Student: The target is a bacterial PIN domain-containing protein, and the design is an 84-residue minibinder.

Target sequence: MNVVYDTNVILDVLLQRQPFDIESARIMNFVEAGSIGGYLCATTLTNIHYIVTRTYSVKQSLDGIQRLLRIFDIAPVNRIVLENAAQSKFADFEDAVLYESAKFMDADAIVTRNIRDFKLALLPVYTPRELSMIFAEPGSENE

Starting binder: GAGLTEERLEAARSLHEELMEALGPDNEIPANLSQEDRRVVVSMQLAPDDLDHPPDDPEERAEMEEVYEKDLKKAIEIVRKARQ

Co-folded model of the target and the binder:
Amino acid sequence: MNVVYDTNVILDVLLQRQPFDIESARIMNFVEAGSIGGYLCATTLTNIHYIVTRTYSVKQSLDGIQRLLRIFDIAPVNRIVLENAAQSKFADFEDAVLYESAKFMDADAIVTRNIRDFKLALLPVYTPRELSMIFAEPGSENE
Amino acid sequence: GAGLTEERLEAARSLHEELMEALGPDNEIPANLSQEDRRVVVSMQLAPDDLDHPPDDPEERAEMEEVYEKDLKKAIEIVRKARQ
């Protein structure tokens, strides 16, 4: 199962943003353990660099990015993705880019806290809690 | 129920406006904050996206409202103390 992770899911963990950080950390652990093929849009990494540098340091930001690149693959942002995003009806352009990137790589789902931001998406969109429940249900551990 | 939730979100938006007023027009974070205090302030600068798009689940929304109200008040105190 290949899942594109929204920027805020990663930020919840890096900034320890309660109440969301625990569930976001759990679903990131699925990627590290190999249970989910996790993907980040390239724009997610640049946003993380900006915010983590403001919070901590450039060194901590680059170290965090290197760790994310060991855990996650990258959903591409190329000309086709950008052209489709610019023609989309998404209210937020960065959300459109993330969706079109996910669609371009044929992702199975997007995970985000903000389901309503992706109401126009034509692929499954889960909250971190919903994604976690898929792997936590009794007898579902081999799914 | 929904009316009370909207009032709490509006109170949190007012606290965020107060935080931004305390930071000033350039949104500059005070120098020499501890790493913990800096994390709280940066997190609450980002709060408007969550306040404008709260979770659909009532329990998650209520928990967010409680935590964000607390952390916005803490962020305001941190910034004001640093600027004394």

What does the site look like?

Tutor: The target offers hydrophobic side chains at L15, P19, F20, I51 and Y56, among arginines at positions 17, 54, 113, 116 and 129. The binder meets them mainly with its second and third helices and the loop between. All structures and binding effects here are a model's predictions, presumably sensible but not measured.

Student: Round 1 mutates the starting binder from D to T at position 56 and Y to G at position 68. What happens?

Tutor: Predicted affinity falls sharply, so the starting design remains the current lead. Binder D56 forms a salt bridge with target R116, and Y68 rests against target F20. Threonine has no charge and glycine no side chain, so either loss could explain why the variant has no reliable placement.

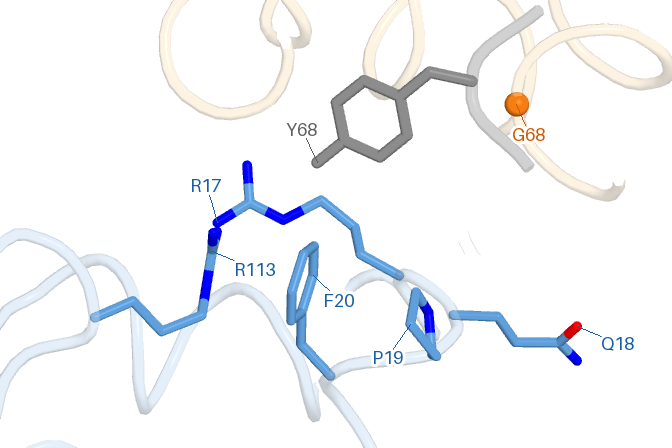
Y to G at position 68 near target P19 and F20, with the old side chain gray, the new one orange and target residues blue. In every panel, a dashed line is a polar contact in that particular model; the description keeps to bonds found in a majority of the models.

Student: Round 2 is R to L at position 39, in the second helix. How does it fare?

Tutor: The calculation disfavors it. Leucine lies against target L15, Q16 and T55 just as arginine does, and the backbone of binder P54 even gains a hydrogen bond to target R116. The contacts don't explain the decline, though arginine's polar tip may matter.

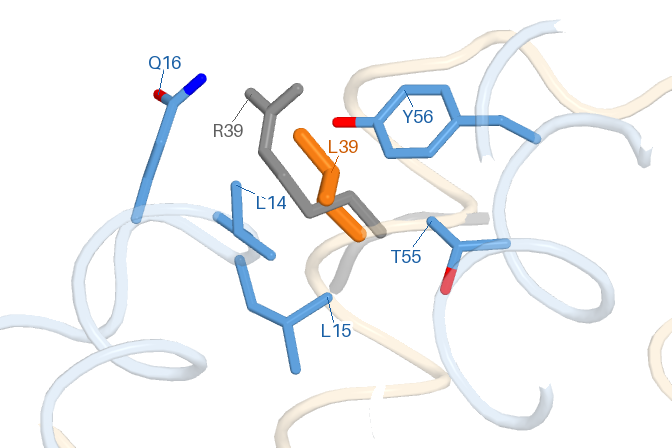
R to L at position 39, with target L15, Q16 and T55.

Student: And round 3, E to L at position 60, in the third helix?

Tutor: That is predicted to stabilize the complex, and it becomes the current lead. The glutamate only grazes target R129, whereas leucine settles against target P19 and F20. Covering those nonpolar rings is probably worth more than a marginal approach to an opposite charge.

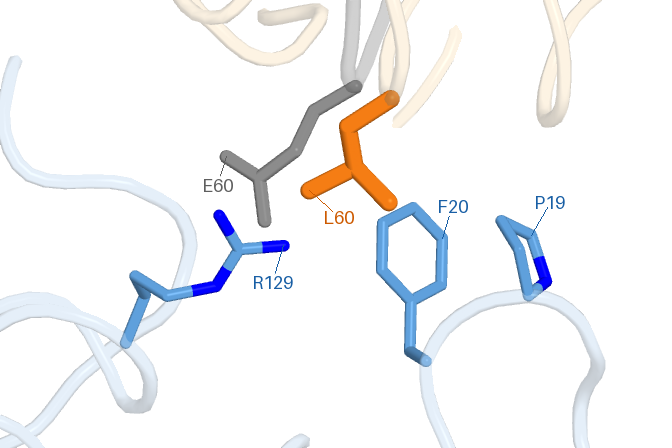
E to L at position 60, with target P19, F20 and R129.

Student: Round 4 combines R to I at position 38 with H to V at position 53. What follows?

Tutor: The modelled interaction gets much weaker. Binder R38 donates a hydrogen bond to the backbone of target R54, which an isoleucine side chain cannot do. H53, in the loop, brushes target N114, R116 and D117, polar company for a valine. No dependable pose emerges, and either mutation could be responsible.

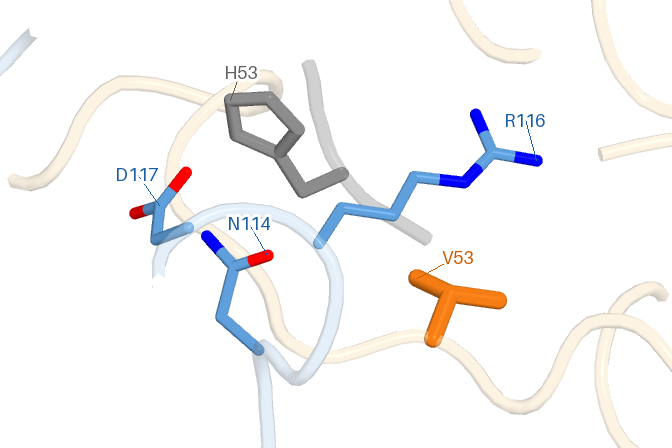
H to V at position 53, overlaid on the earlier design's pose, with target N114, R116 and D117.

Student: What about round 5, R to F at position 39 and D to N at position 50?

Tutor: The pair is strongly disfavored by the calculation. In the current lead, R39 hydrogen-bonds to the backbone of target L15, and D50 forms a salt bridge with target R113. Phenylalanine lacks the donor and asparagine the charge. With the variant's position uncertain, their effects can't be separated.

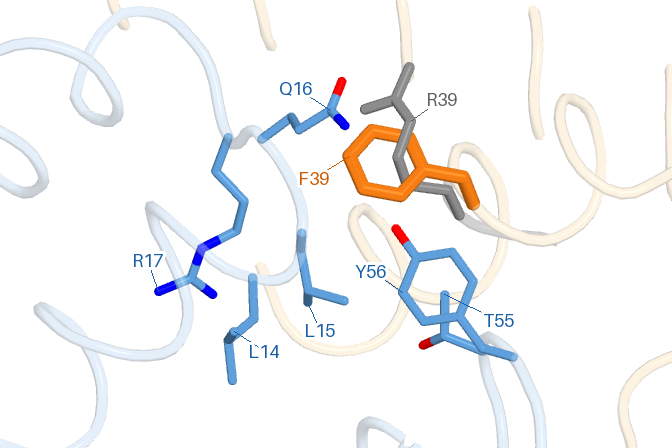
R to F at position 39, overlaid on the earlier design's pose, with target L15, Q16 and T55.

Student: Round 6 is R to E at position 38. What does reversing the charge do?

Tutor: It is predicted to destabilize the complex greatly. The hydrogen bond to the backbone of target R54 disappears, and glutamate hardly reaches that residue. Binder Q45 also loses its hydrogen bond to R54, and P55 leaves target F20. An acid might seem a natural partner for R54, but a backbone carbonyl needs a donor, which is probably why arginine suits this position.

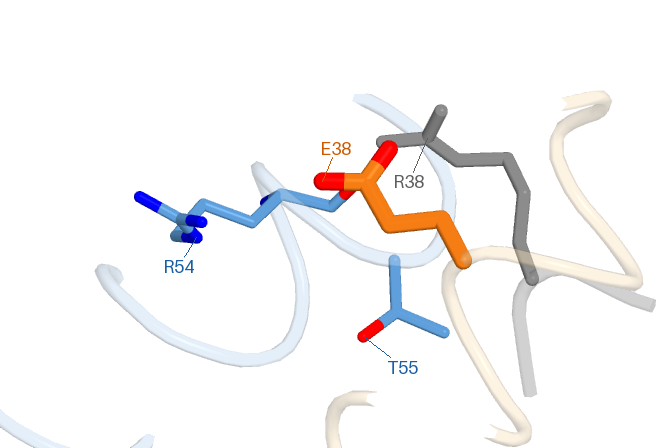
R to E at position 38, with target R54 and T55.

Student: In round 7, we have Q to E at position 35 and L to H at position 60. What is the result?

Tutor: A large fall in predicted affinity. Position 35 stays against target Y56, but histidine at 60 gives up target F20 and only skims P19. Binder Y68 comes away from F20 too. This suggests a loosened hydrophobic cluster, although the new charge at 35 may contribute.

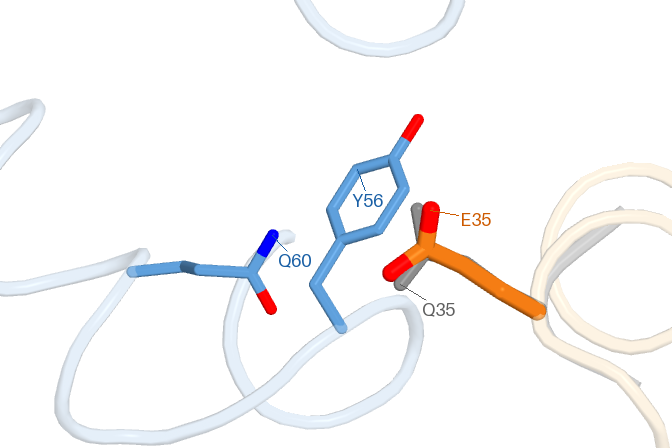
Q to E at position 35, with target Y56 and Q60.

Student: How does round 8 go, with H to I at position 53?

Tutor: The calculation heavily disfavors it and cannot place the binder with confidence. Histidine makes only glancing contact with target N114, R116 and D117, yet this mutation alone is enough. A branched, oily side chain may suit those polar neighbors poorly, or may distort the binder's loop.

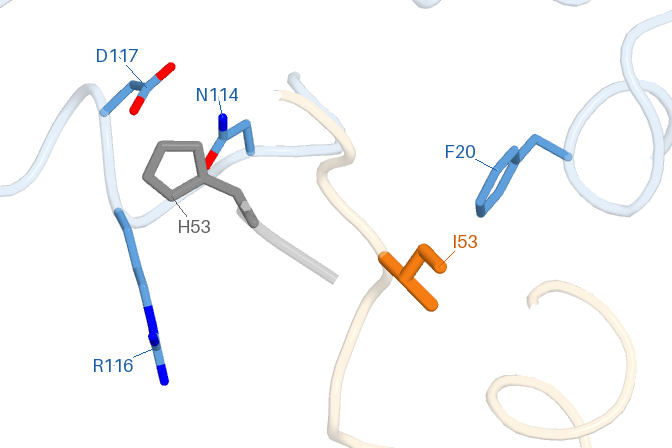
H to I at position 53, overlaid on the earlier design's pose, with target N114, R116 and D117.

Student: Round 9 brings H to Y at position 53 and E to D at position 63. What comes of it?

Tutor: The modelled interaction weakens drastically, with no trustworthy pose. Tyrosine puts a larger ring beside target N114, R116 and D117, while aspartate shortens the side chain that lies on target P19. Crowding or lost reach could each play a part.

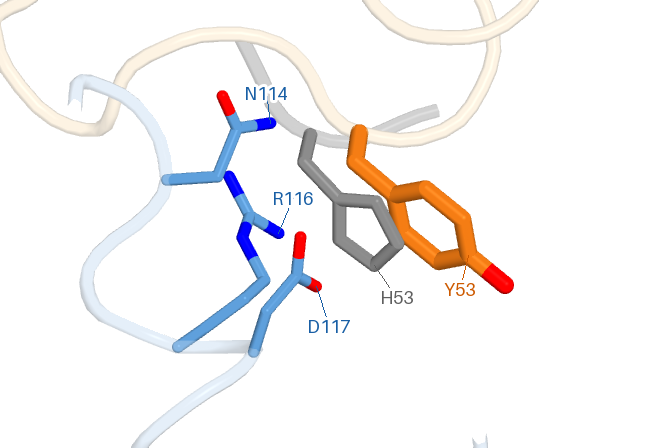
H to Y at position 53, with target N114, R116 and D117.

Student: And D to Q at position 50 with L to I at position 60, in round 10?

Tutor: Predicted affinity drops steeply, and again the binder's placement is unresolved. Glutamine removes the charge that pairs with target R113. Isoleucine stays hydrophobic but branches closer to the backbone, so it may fit target P19 and F20 differently. Neither mutation is tested alone.

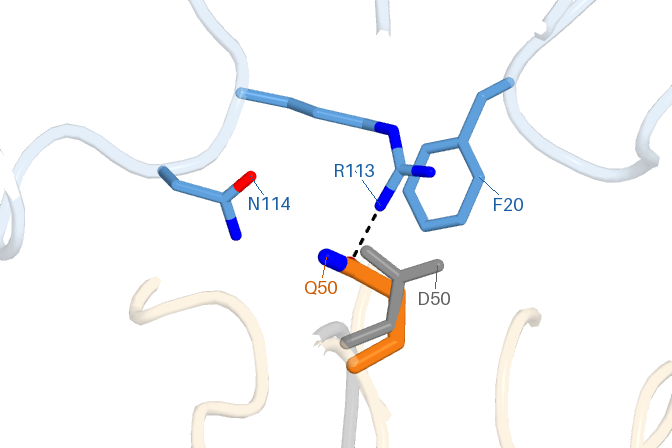
D to Q at position 50, with target F20, R113 and N114.

Student: Round 11 is L to F at position 46, in the second helix. How does that compare?

Tutor: It is predicted to destabilize the complex. Phenylalanine keeps leucine's contact with target I51 and adds R54. New hydrogen bonds also link the backbone of binder N27 to target R54, and binder R39 to the backbone of target Q16. These gains don't account for the result; perhaps the ring fits awkwardly.

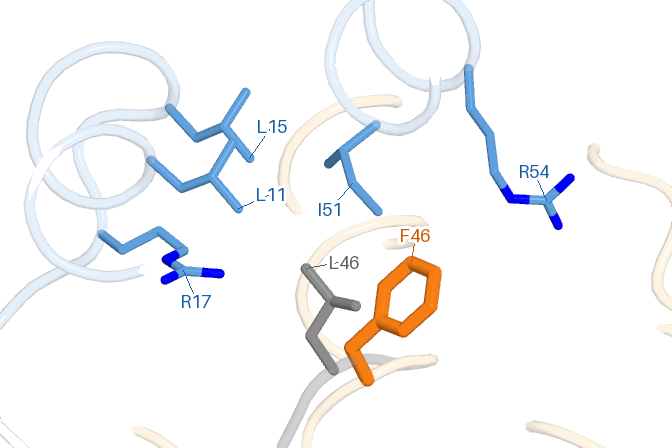
L to F at position 46, with target L15, I51 and R54.

Student: What does M to R at position 64 do in round 12?

Tutor: The modelled interaction becomes far weaker, and no convincing arrangement remains. Methionine, in the third helix, lays a flexible nonpolar chain against target P19 and F20. Arginine would bring a charge into that patch, near target R113, which is probably costly.

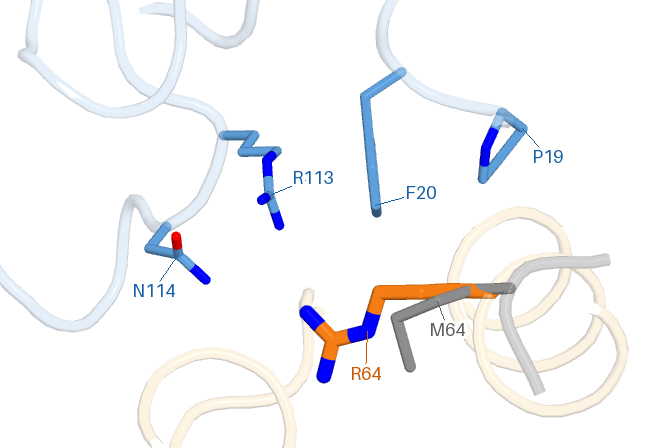
M to R at position 64, with target P19, F20 and R113.

Student: Round 13 pairs I to L at position 29 with S to N at position 43. What is the outcome?

Tutor: Predicted affinity rises, and both mutations enter the current lead. Loop position 29 stays at the fringe of target R54. Serine at 43 scarcely meets target L15 and R17, but the longer asparagine hydrogen-bonds to the L15 backbone and leans on R17. Binder R38 and R39 also gain hydrogen bonds to the backbone of target T55 and Q16, respectively. That network plausibly helps, though neither mutation can take sole credit.

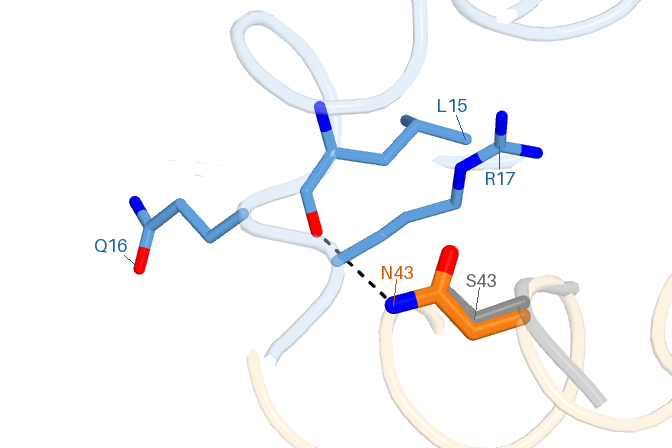
S to N at position 43, with target L15, Q16 and R17.

Student: For round 14, what about D to Y at position 56 and E to L at position 63?

Tutor: The calculation disfavors the combination. Tyrosine lies against target R116 but cannot keep aspartate's salt bridge, while leucine touches target P19 as glutamate does. The lost charge pairing is a likely cause, though not an isolated one.

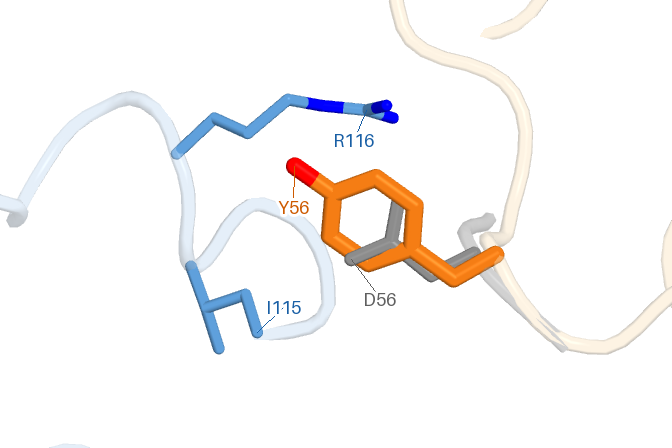
D to Y at position 56, with target I115 and R116.

Student: Round 15 has L to R at position 46 and E to I at position 63. Where does that leave things?

Tutor: With a weaker modelled interaction. Position 46 trades its hydrophobic contact with target I51 for a positive charge close to target R17, which should repel it. Isoleucine at 63 still meets target P19, but may share the blame.

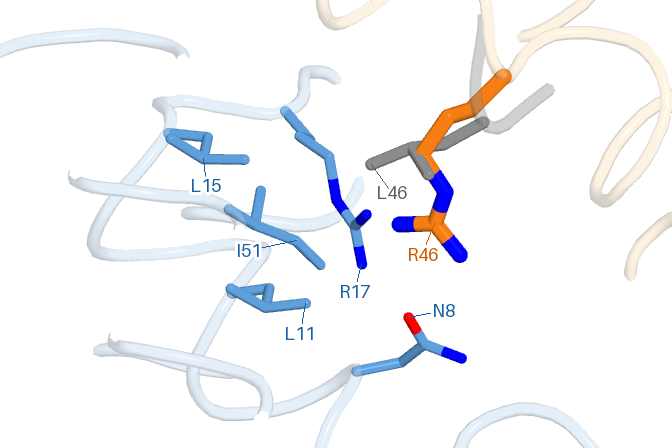
L to R at position 46, with target L15, R17 and I51.

Student: And round 16, L to I at position 29 with Q to M at position 35?

Tutor: Predicted affinity falls. The restored isoleucine remains peripheral to target R54, and methionine sits on target Y56 as glutamine does. Binder R39, however, loses its hydrogen bond to the backbone of target L15, so the cost may be indirect.

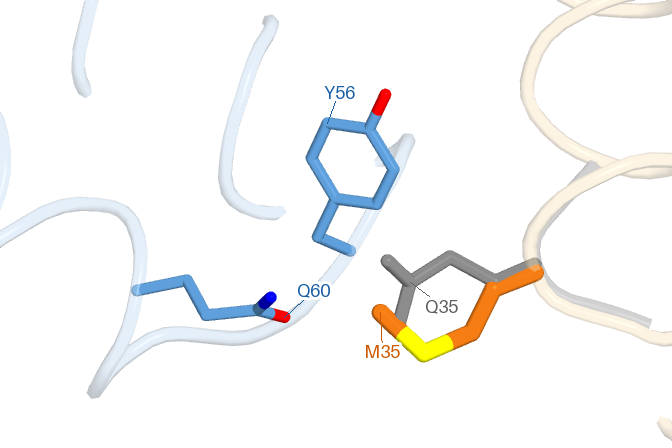
Q to M at position 35, with target Y56 and Q60.

Student: Round 17 is V to T at position 67, in the third helix. What changes?

Tutor: Predicted affinity is essentially unchanged, and the current lead keeps its valine. Both side chains rest on target Q18. They are similar in shape, and that polar neighbor seems to tolerate a hydroxyl in place of a methyl.

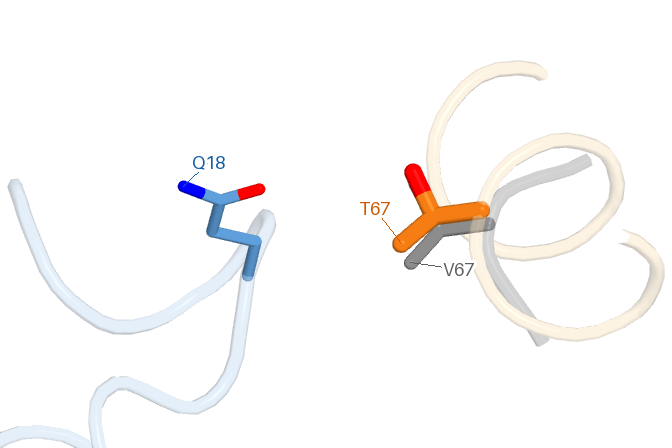
V to T at position 67, with target Q18.

Student: How about round 18, P to G at position 48 and H to N at position 53?

Tutor: The modelled interaction gets stronger, and both mutations join the current lead. Position 48, in the second helix, has no consistent target contact either way. Asparagine brushes target N114 and D117 as histidine does, and binder R39 stops packing against target Q16. The contacts leave the gain unexplained. Glycine may ease the backbone, or a small polar residue may suit the loop.

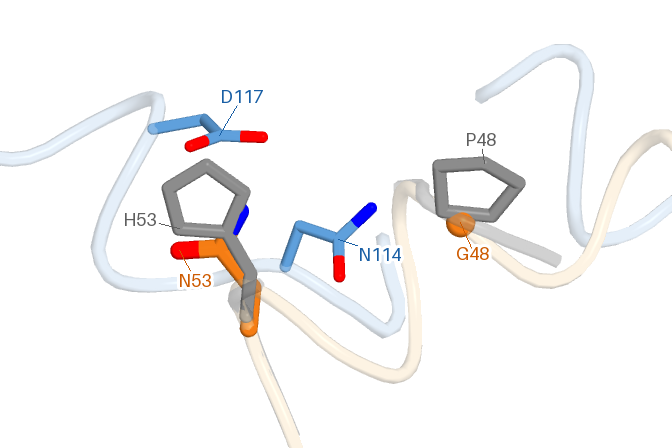
H to N at position 53 and P to G at position 48, with target N114 and D117.

Student: Which design is best overall?

Tutor: The one from round 18, with a confidently modelled interface and much higher predicted affinity than the start. It carries I to L at position 29, S to N at 43, P to G at 48, E to L at 60 and H to N at 53.

Its sequence is: GAGLTEERLEAARSLHEELMEALGPDNELPANLSQEDRRVVVNMQLAGDDLDNPPDDPELRAEMEEVYEKDLKKAIEIVRKARQ

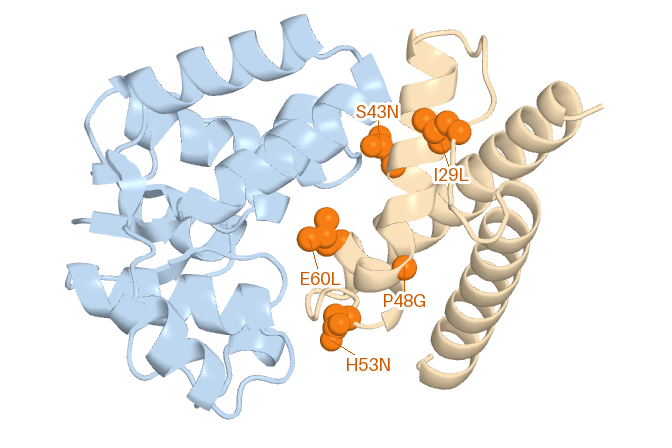
The final complex, with the target pale blue, the binder pale orange and side chains that differ from the start as orange spheres.

Student: So what does this target want from a binder?

Tutor: The predictions favor nonpolar cover for target P19 and F20, led by binder L60 and M64, with P55 and Y68 also against F20. They favor leucine at 46 against target I51, and hydrogen-bond donors at 38, 39 and 43 facing the target backbone at R54, T55, L15 and Q16. The best design also keeps D50, D56 and D57 paired with target R113, R116 and R129, although no round isolates those salt bridges.

The calculations argue against charge at 60 or arginine at 64, glutamate at 38, leucine at 39, and phenylalanine or arginine at 46. At 53, they point toward a modest polar side chain and away from a branched hydrophobic one, even though that position hardly reaches the target.